# Mutating a minibinder against a DUF2750 domain-containing protein

The target was a DUF2750 domain-containing protein.

Target sequence: MELQAKEIEAMSKKGSKDRYIYCIKRIVDSEQAWVLDDDGFALCGQNGSDKEVIMLWSAREYAANCAFDDWKDYKPKALSLDYLMNEFLPDLSKEQILVGIFPVPTLCDTPVVDAKDLLRDLEHICSEYF

Starting minibinder: MERLKSGEALVGVALIEDGGLRIAYLVEYEDGTYMLYPYHIPDVSEEIKEKAREFMEEHGIPQSYQKNMRRVSAKDLNAFLDELEELLAQ

Backbone model:
Amino acid sequence: MELQAKEIEAMSKKGSKDRYIYCIKRIVDSEQAWVLDDDGFALCGQNGSDKEVIMLWSAREYAANCAFDDWKDYKPKALSLDYLMNEFLPDLSKEQILVGIFPVPTLCDTPVVDAKDLLRDLEHICSEYF
Amino acid sequence: MERLKSGEALVGVALIEDGGLRIAYLVEYEDGTYMLYPYHIPDVSEEIKEKAREFMEEHGIPQSYQKNMRRVSAKDLNAFLDELEELLAQ
Repeated sequence: MELQAKEIEAMSKKGSKDRYIYCIKRIVDSEQAWVLDDDGFALCGQNGSDKEVIMLWSAREYAANCAFDDWKDYKPKALSLDYLMNEFLPDLSKEQILVGIFPVPTLCDTPVVDAKDLLRDLEHICSEYF
Repeated sequence: MERLKSGEALVGVALIEDGGLRIAYLVEYEDGTYMLYPYHIPDVSEEIKEKAREFMEEHGIPQSYQKNMRRVSAKDLNAFLDELEELLAQ
């Protein structure tokens, strides 16, 4: 809890681009990402429109902190990095679903990106490590 | 709260049980980038709640923070945000 609060405080001092980069590096480092799930992933936006957003976090507790209001009955679910890059993001790109990166209840801007752009950024980070 | 230069956004508004107001909007900028702006205003006045309900009814926005957002013009969103900030400053 206190380490999470200190990390969130540090993140709040960063611009949205820096928070984006930090989060996806944590996803690569831990080889997993987290979503909210309740027999279907939590979506932000207009249901049935061309703009739906799935939120993604780097750790279970961060996703759990956002399980309120519309998403109060949702639970964190881990996606392996392999599944994220090889199946999840390609499927989202085909469905034109966007990805919101690391929403924090106390922060007032959340970067949102195309799934194909997120996949490209993850591939770049992986190539520098491997 | 962030204002839009032009265009439209997807907007969600919810009055929550603890007396607060949640507003979120998803913006696509001209350069093709996106941003979500999620705001939470605790303990708002009854006047603010009335204005929020009027805005929601005008734009067909259901009681839902981020899940069932609706398209709203920059002009109408900015006007709503201006009015909210005026009332909050009282």

All structures and binding outcomes described here were predicted by computation, not measured.

1. Ser64→Asn + Lys67→Glu + Arg71→Phe was predicted to be severely damaging to the starting design, which remained the running best. Binder Ser64 and Lys67 had hydrogen-bonded to target Asp70, while binder Arg71 formed a salt bridge with target Asp50. The variant could not be placed reliably on the target. Removing positive charges and adding a negative one near these aspartates may have made the surfaces a poor match.

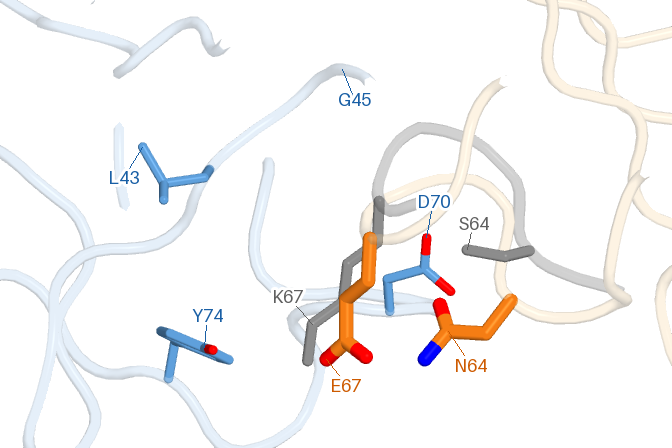
Lys67→Glu and Ser64→Asn overlaid on the earlier pose, with old side chains gray, new ones orange, and target Leu43, Gly45, Asp70 and Tyr74 blue. Dashes in these pictures mark polar contacts in a single prediction; the text goes by what most predictions agree on, which may be fewer bonds.

2. Leu10→Ile + Leu26→Gln + Tyr39→Trp was also predicted to be severely damaging, and gave no trustworthy complex. In the running best, binder Leu10 lay against target Gly45, Gln46 and Lys51, binder Leu26 against target Val53 and Val112, and binder Tyr39 against target Cys108. A polar glutamine facing the valines is a plausible problem, although the altered shapes at the other positions could also have mattered.

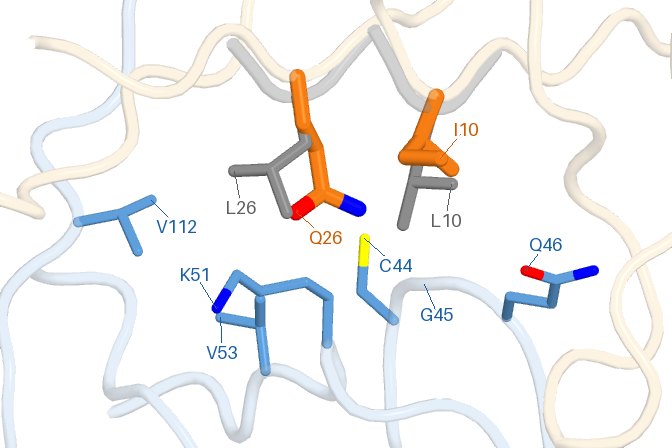
Leu26→Gln and Leu10→Ile overlaid on the earlier pose, near target Gln46, Lys51, Val53 and Val112.

3. For Glu28→Val + Leu36→Tyr, the predicted effect was highly damaging. Binder Glu28 had only grazed target Lys51, but binder Leu36 had nestled against target Cys44 and Thr110, sharing a backbone hydrogen bond with the latter. No dependable binding arrangement emerged, perhaps because the larger, hydroxyl-tipped tyrosine fitted badly where the chains met.

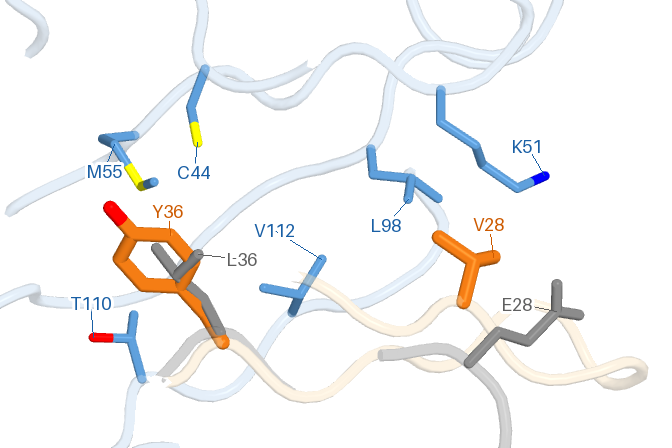
Leu36→Tyr and Glu28→Val overlaid on the earlier pose, near target Cys44, Lys51 and Thr110.

4. Tyr39→Gly + Ser64→Asn + Asn68→Leu was predicted to be severely damaging, leaving the binder's placement uncertain. Glycine removed the ring that had touched target Cys108 and may have loosened the binder's third strand. The loop mutations replaced a serine bonded to target Asp70 and an asparagine that skimmed target Gly45 and Asn47, so the cause could have lain in either region.

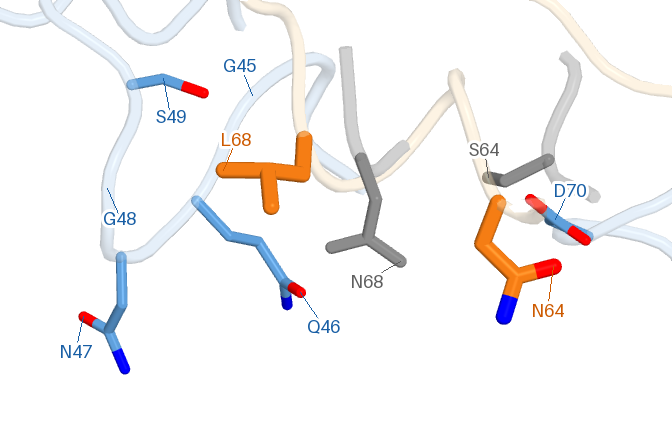
Asn68→Leu and Ser64→Asn beside target Gly45, Asn47 and Asp70.

5. Tyr34→Glu + Arg70→Thr was predicted to be tolerated, but with no clear gain it was not carried forward. Binder Tyr34 had rested against target Lys51, Leu98 and Val112. Glutamate gave up the leucine contact, formed a salt bridge with the lysine, and both touched the valine and bonded to its backbone. These polar gains may have offset lost packing elsewhere, against target Val53, Cys44 and Cys108. Binder position 70 had little contact before or after.

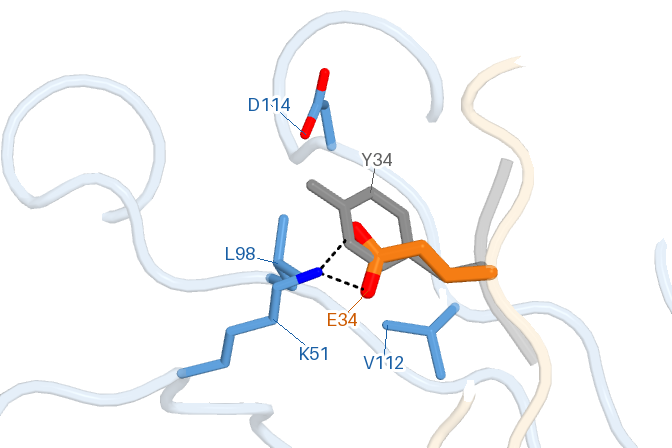
Tyr34→Glu among target Lys51, Leu98, Val112 and Asp114.

6. Together, Ile16→Asn + Tyr34→Phe + Met69→Phe were predicted to be damaging. Binder position 16 stayed peripheral, and Phe34 kept the tyrosine's packing while bonding to the backbone of target Val112. Binder Phe69 still touched target Cys44 and Gly45 but lost the backbone hydrogen bond to that glycine. Binder Tyr65 also lost its bond to target Asp70, suggesting that the loop sat less well.

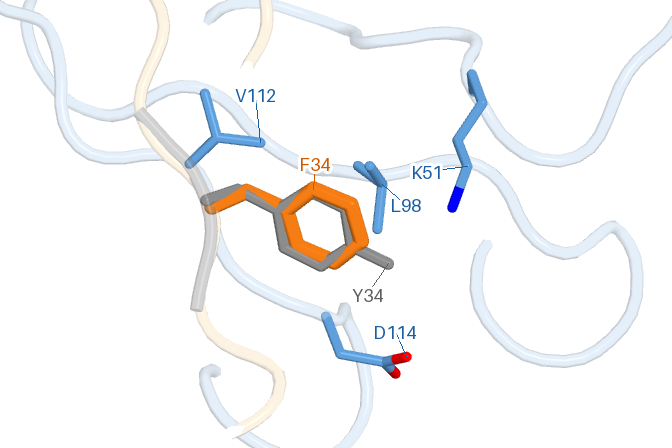
Tyr34→Phe beside target Lys51, Leu98 and Val112.

7. Leu10→Val + Tyr37→Phe was predicted to be severely damaging, and no reliable complex was found. Valine shortened a side chain that had reached target Gly45, Gln46 and Lys51, while phenylalanine removed the hydroxyl from a ring beside target Asp109. The earlier contacts do not readily explain so large an effect from such modest changes.

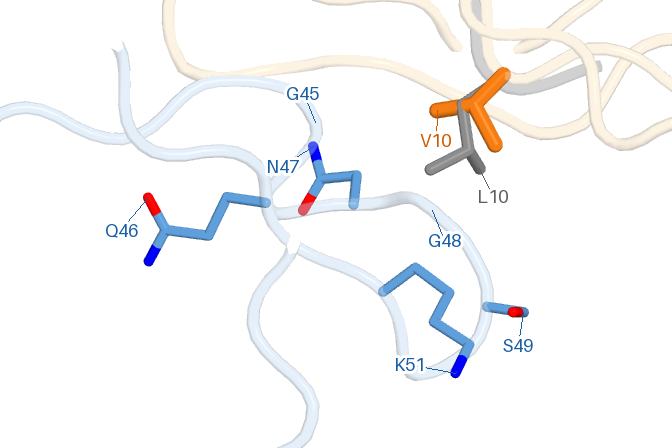
Leu10→Val near target Gly45, Gln46 and Lys51.

8. Ile16→Thr + Gln63→Asn + Gln66→Phe was predicted to be advantageous and became the running best. Like the glutamine before it, binder Phe66 touched target Cys44 and Trp71 and bonded through its backbone to target Gly45 and Asp70, but it also reached target Pro105. An aromatic ring plausibly suited these largely nonpolar neighbours better than an amide. Elsewhere, binder Pro38 gained contact with target Pro105 and binder His40 with target Thr106, while binder Met35 and Tyr39 lost some packing. Neither Thr16 nor Asn63 of the binder held a lasting contact, though indirect contributions cannot be excluded.

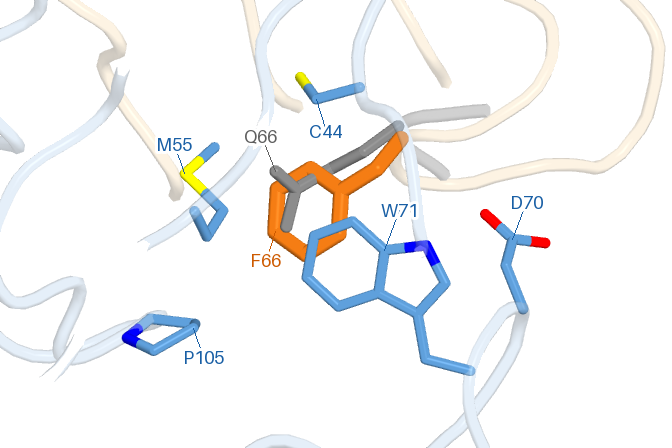
Gln66→Phe among target Cys44, Asp70, Trp71 and Pro105.

9. On the new running best, Tyr34→His + Leu36→Ala + Phe66→Ile was predicted to be highly damaging. The mutations shrank side chains across the interface: those facing target Leu98 and Val112, target Cys44 and Thr110, and target Trp71 and Pro105. The binder no longer had a well-defined position, possibly because too much nonpolar surface disappeared at once.

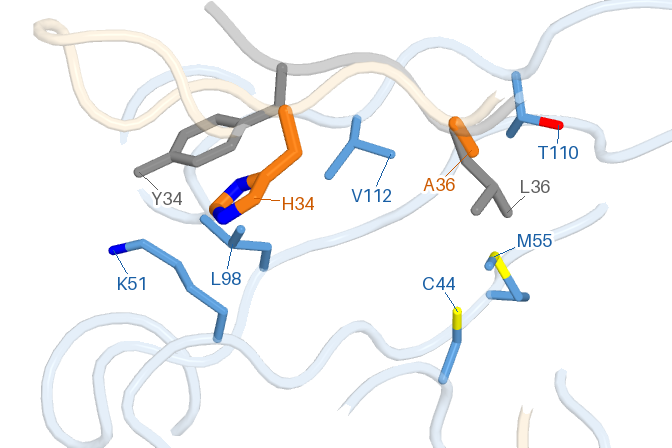
Tyr34→His and Leu36→Ala overlaid on the earlier pose, near target Cys44, Leu98, Thr110 and Val112.

10. Leu26→Phe + Tyr65→Leu was predicted to be damaging. Binder Phe26 kept the contacts with target Val53 and Val112 and extended to target Leu98. Binder Leu65 retained the backbone bond to target Asp70 but lost the tyrosine's contact with target Phe68. Packing against target Pro105 and Thr106 went too, and these losses may have outweighed the gains.

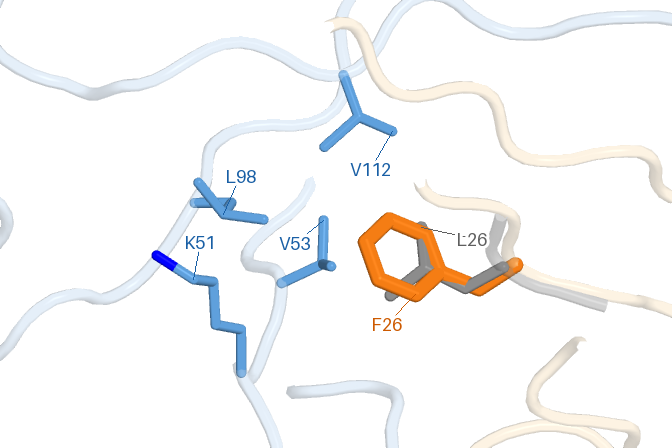
Leu26→Phe beside target Val53, Leu98 and Val112.

11. The combination Leu10→Ala + Arg22→Gln + Asn68→Phe came out as damaging in the prediction. Alanine gave up the leucine's contacts with target Gly45, Gln46 and Lys51. Neutral glutamine lost the arginine's salt bridge to target Asp69 and its packing against target Phe68. The binder's new phenylalanine did settle against target Gln46 and Asn47, but this and other fresh contacts apparently could not compensate.

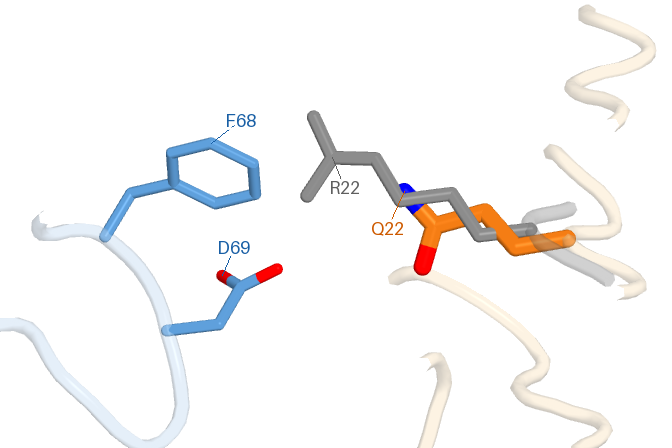
Arg22→Gln beside target Phe68 and Asp69.

12. Leu36→Pro + Tyr65→Met was predicted to be severely damaging, with no credible bound arrangement. Proline lacks a backbone NH and fits poorly within strands, so it may have broken the backbone pairing between binder position 36 and target Thr110. Methionine simultaneously replaced the ring that had leaned on target Phe68.

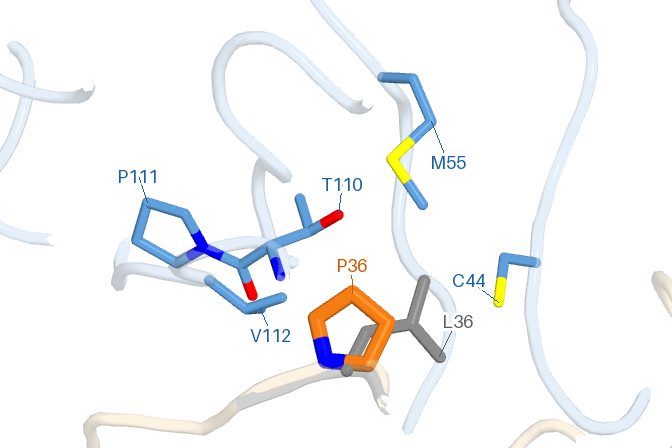
Leu36→Pro overlaid on the earlier pose, near target Cys44, Met55 and Thr110.

13. With Leu26→Thr + Ser64→Arg + Met69→Leu, the predicted effect was again highly damaging, and the complex was too uncertain to interpret. Threonine offered less nonpolar surface to target Val53 and Val112, and a long arginine replaced the small serine bonded to target Asp70. Branched leucine may also have fitted target Cys44 and Gly45 less easily than flexible methionine.

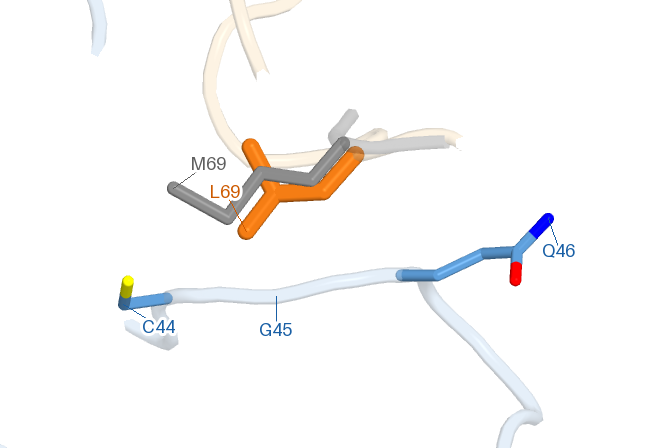
Met69→Leu overlaid on the earlier pose, near target Cys44, Gly45 and Gln46.

14. Pro38→Gln + His59→Asn was predicted to be strongly advantageous, and both mutations joined the running best. Binder Pro38 had rested against target Pro105 and Cys108, whereas glutamine made a backbone-to-backbone hydrogen bond with that cysteine. Replacing proline restores a backbone NH, which probably let the strand pair further along the target. Binder Asn68 also gained a backbone bond to target Gly45, and binder Met35 and Tyr39 recovered their lost packing, although some other contacts faded. Binder position 59, in a helix, made no persistent contact in either form, but its contribution was not tested separately.

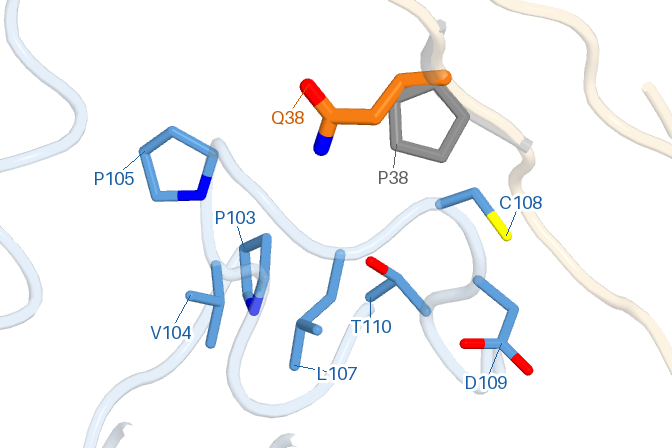
Pro38→Gln alongside target Pro105, Leu107, Cys108 and Asp109.

15. Against this running best, Glu28→Asp + Tyr34→Phe + Leu36→Phe was predicted to be damaging. Target Lys51 had been held by a salt bridge from binder Glu28 and a hydrogen bond from binder Tyr34. The shorter aspartate merely touched it, and binder Phe34, lacking a hydroxyl, let go of it. Binder Phe36 added packing against target Met55 and Thr110, seemingly too little to make up for those polar interactions.

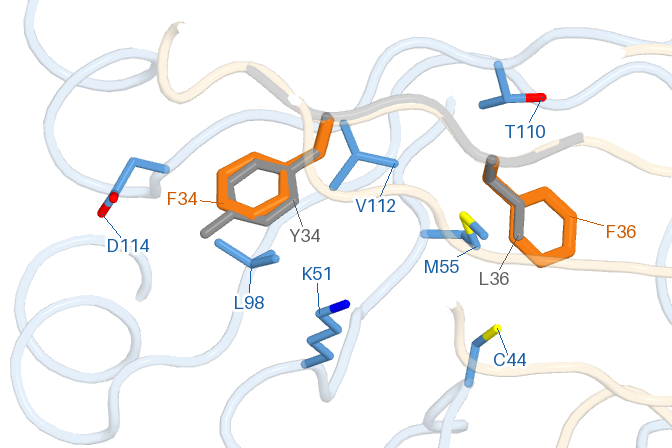
Leu36→Phe and Tyr34→Phe among target Lys51, Met55, Thr110 and Val112.

16. Tyr34→Phe + Met35→Pro was likewise predicted to be damaging. Binder Phe34 stayed against target Leu98 and Val112 but lost target Lys51. Binder Met35 had spanned target Ser16, Asp109, Thr110 and Pro111, whereas proline only brushed the threonine. Either loss could have contributed, as could the strain of a proline inside the strand.

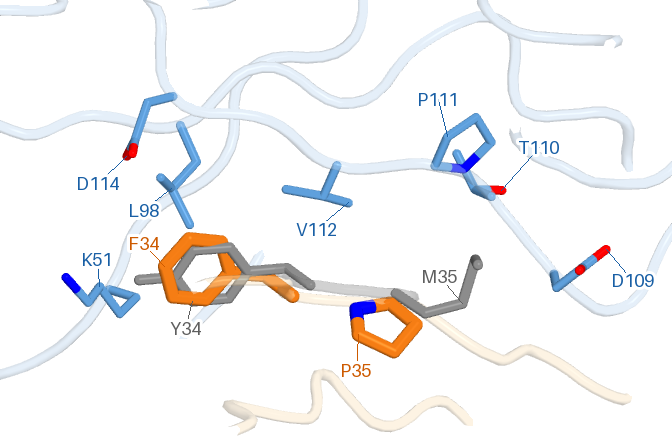
Tyr34→Phe and Met35→Pro near target Lys51, Asp109, Thr110 and Pro111.

17. For Gln38→Glu + Phe66→Trp, the predicted outcome was damaging. Glutamate preserved the backbone bond to target Cys108, though it brought a negative charge to a stretch that includes target Asp109. Tryptophan kept the loop's backbone bonds at position 66 and still met target Trp71, but no longer packed against target Cys44 or Asp70. Binder Leu36 and Met69 also lost that cysteine, hinting that the larger ring disturbed the fit around it.

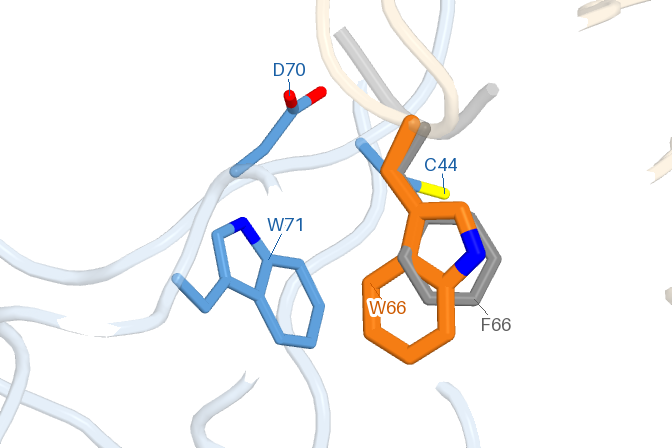
Phe66→Trp beside target Cys44, Asp70 and Trp71.

18. Glu28→Tyr + Tyr34→Phe + Tyr37→Met was predicted to be severely damaging. Binder Tyr28 found no stable partner and binder Phe34 kept only target Leu98 and Val112, so target Lys51 lost its salt bridge and hydrogen bond from these positions. Binder Met37 retained contact with target Asp109 and added target Cys108. Losing the lysine is the most visible explanation, although removing the ring at position 37 may also have mattered.

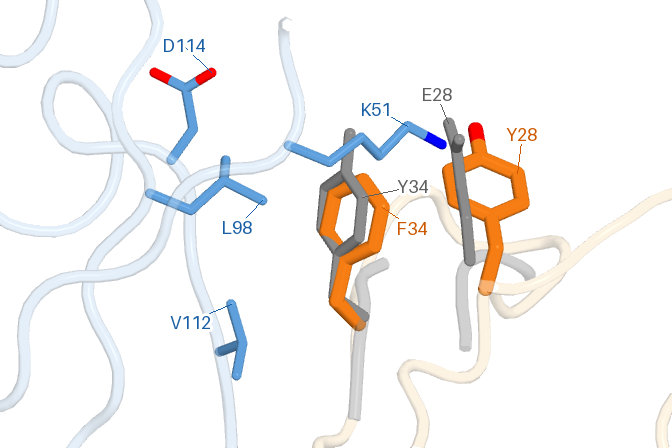
Tyr34→Phe and Glu28→Tyr near target Lys51, Leu98 and Val112.

19. Leu26→Ala + Leu36→Phe was predicted to be highly damaging, leaving the running best unchanged. Alanine no longer reached target Val53 and Val112, and binder Asn68 lost its backbone bond to target Gly45. Binder Phe36 made the same contacts as in variant 15, where the damage was milder. That casts suspicion on the missing leucine at position 26, though neither mutation was tried alone.

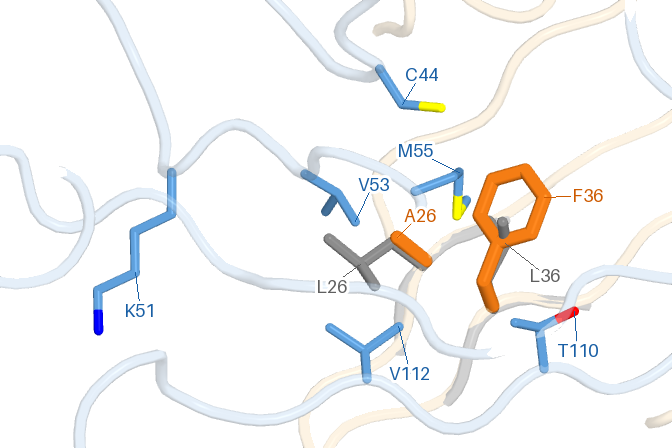
Leu36→Phe and Leu26→Ala among target Cys44, Val53, Met55 and Val112.

The best design overall was variant 14, which carried Ile16→Thr + Pro38→Gln + His59→Asn + Gln63→Asn + Gln66→Phe. Together these were predicted to be strongly advantageous over the start, with a confidently modelled interface.

Final minibinder: MERLKSGEALVGVALTEDGGLRIAYLVEYEDGTYMLYQYHIPDVSEEIKEKAREFMEENGIPNSYFKNMRRVSAKDLNAFLDELEELLAQ

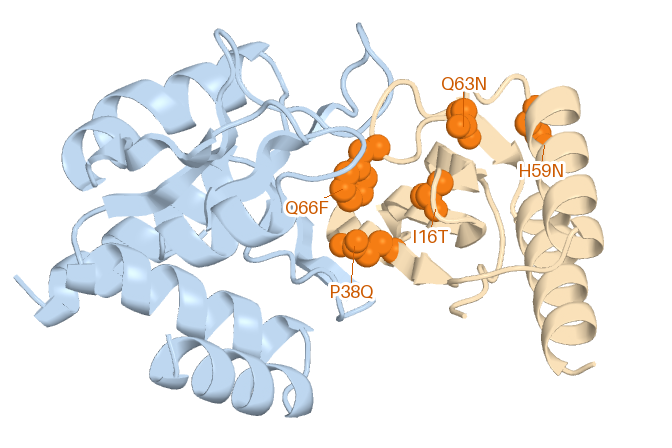
The whole final complex, with the target pale blue, the binder pale orange and side chains that differ from the start as orange spheres.

Against this target, the predictions favored a binder strand whose backbone paired with target Thr110 and Cys108, here through binder Leu36 and Gln38. Binder Met35, Tyr37 and Tyr39 supplied packing along it. They also favored a binder loop, from Ser64 to Met69, that hydrogen-bonded to target Gly45 and Asp70, largely through its backbone. Within that loop, phenylalanine at position 66 appeared to suit target Cys44 and Trp71.

Around these backbone interactions, the preferred design placed a medium-sized nonpolar side chain, Leu26, against target Val53 and Val112, and another, Leu10, against target Gln46 and Lys51. It gave that lysine polar partners in binder Glu28 and Tyr34, and met the acidic target Asp69 and Asp70 with binder Arg22 and Lys67.

The predictions disfavored variants with proline in the pairing strand, smaller side chains at binder positions 10 and 26, or weakened polar contacts to target Lys51 and Asp69. Larger aromatic residues at binder positions 26, 36, 66 and 69 also appeared only in variants predicted to be damaging, even when they added contacts. Because every variant combined mutations, these preferences for individual positions remain inferences.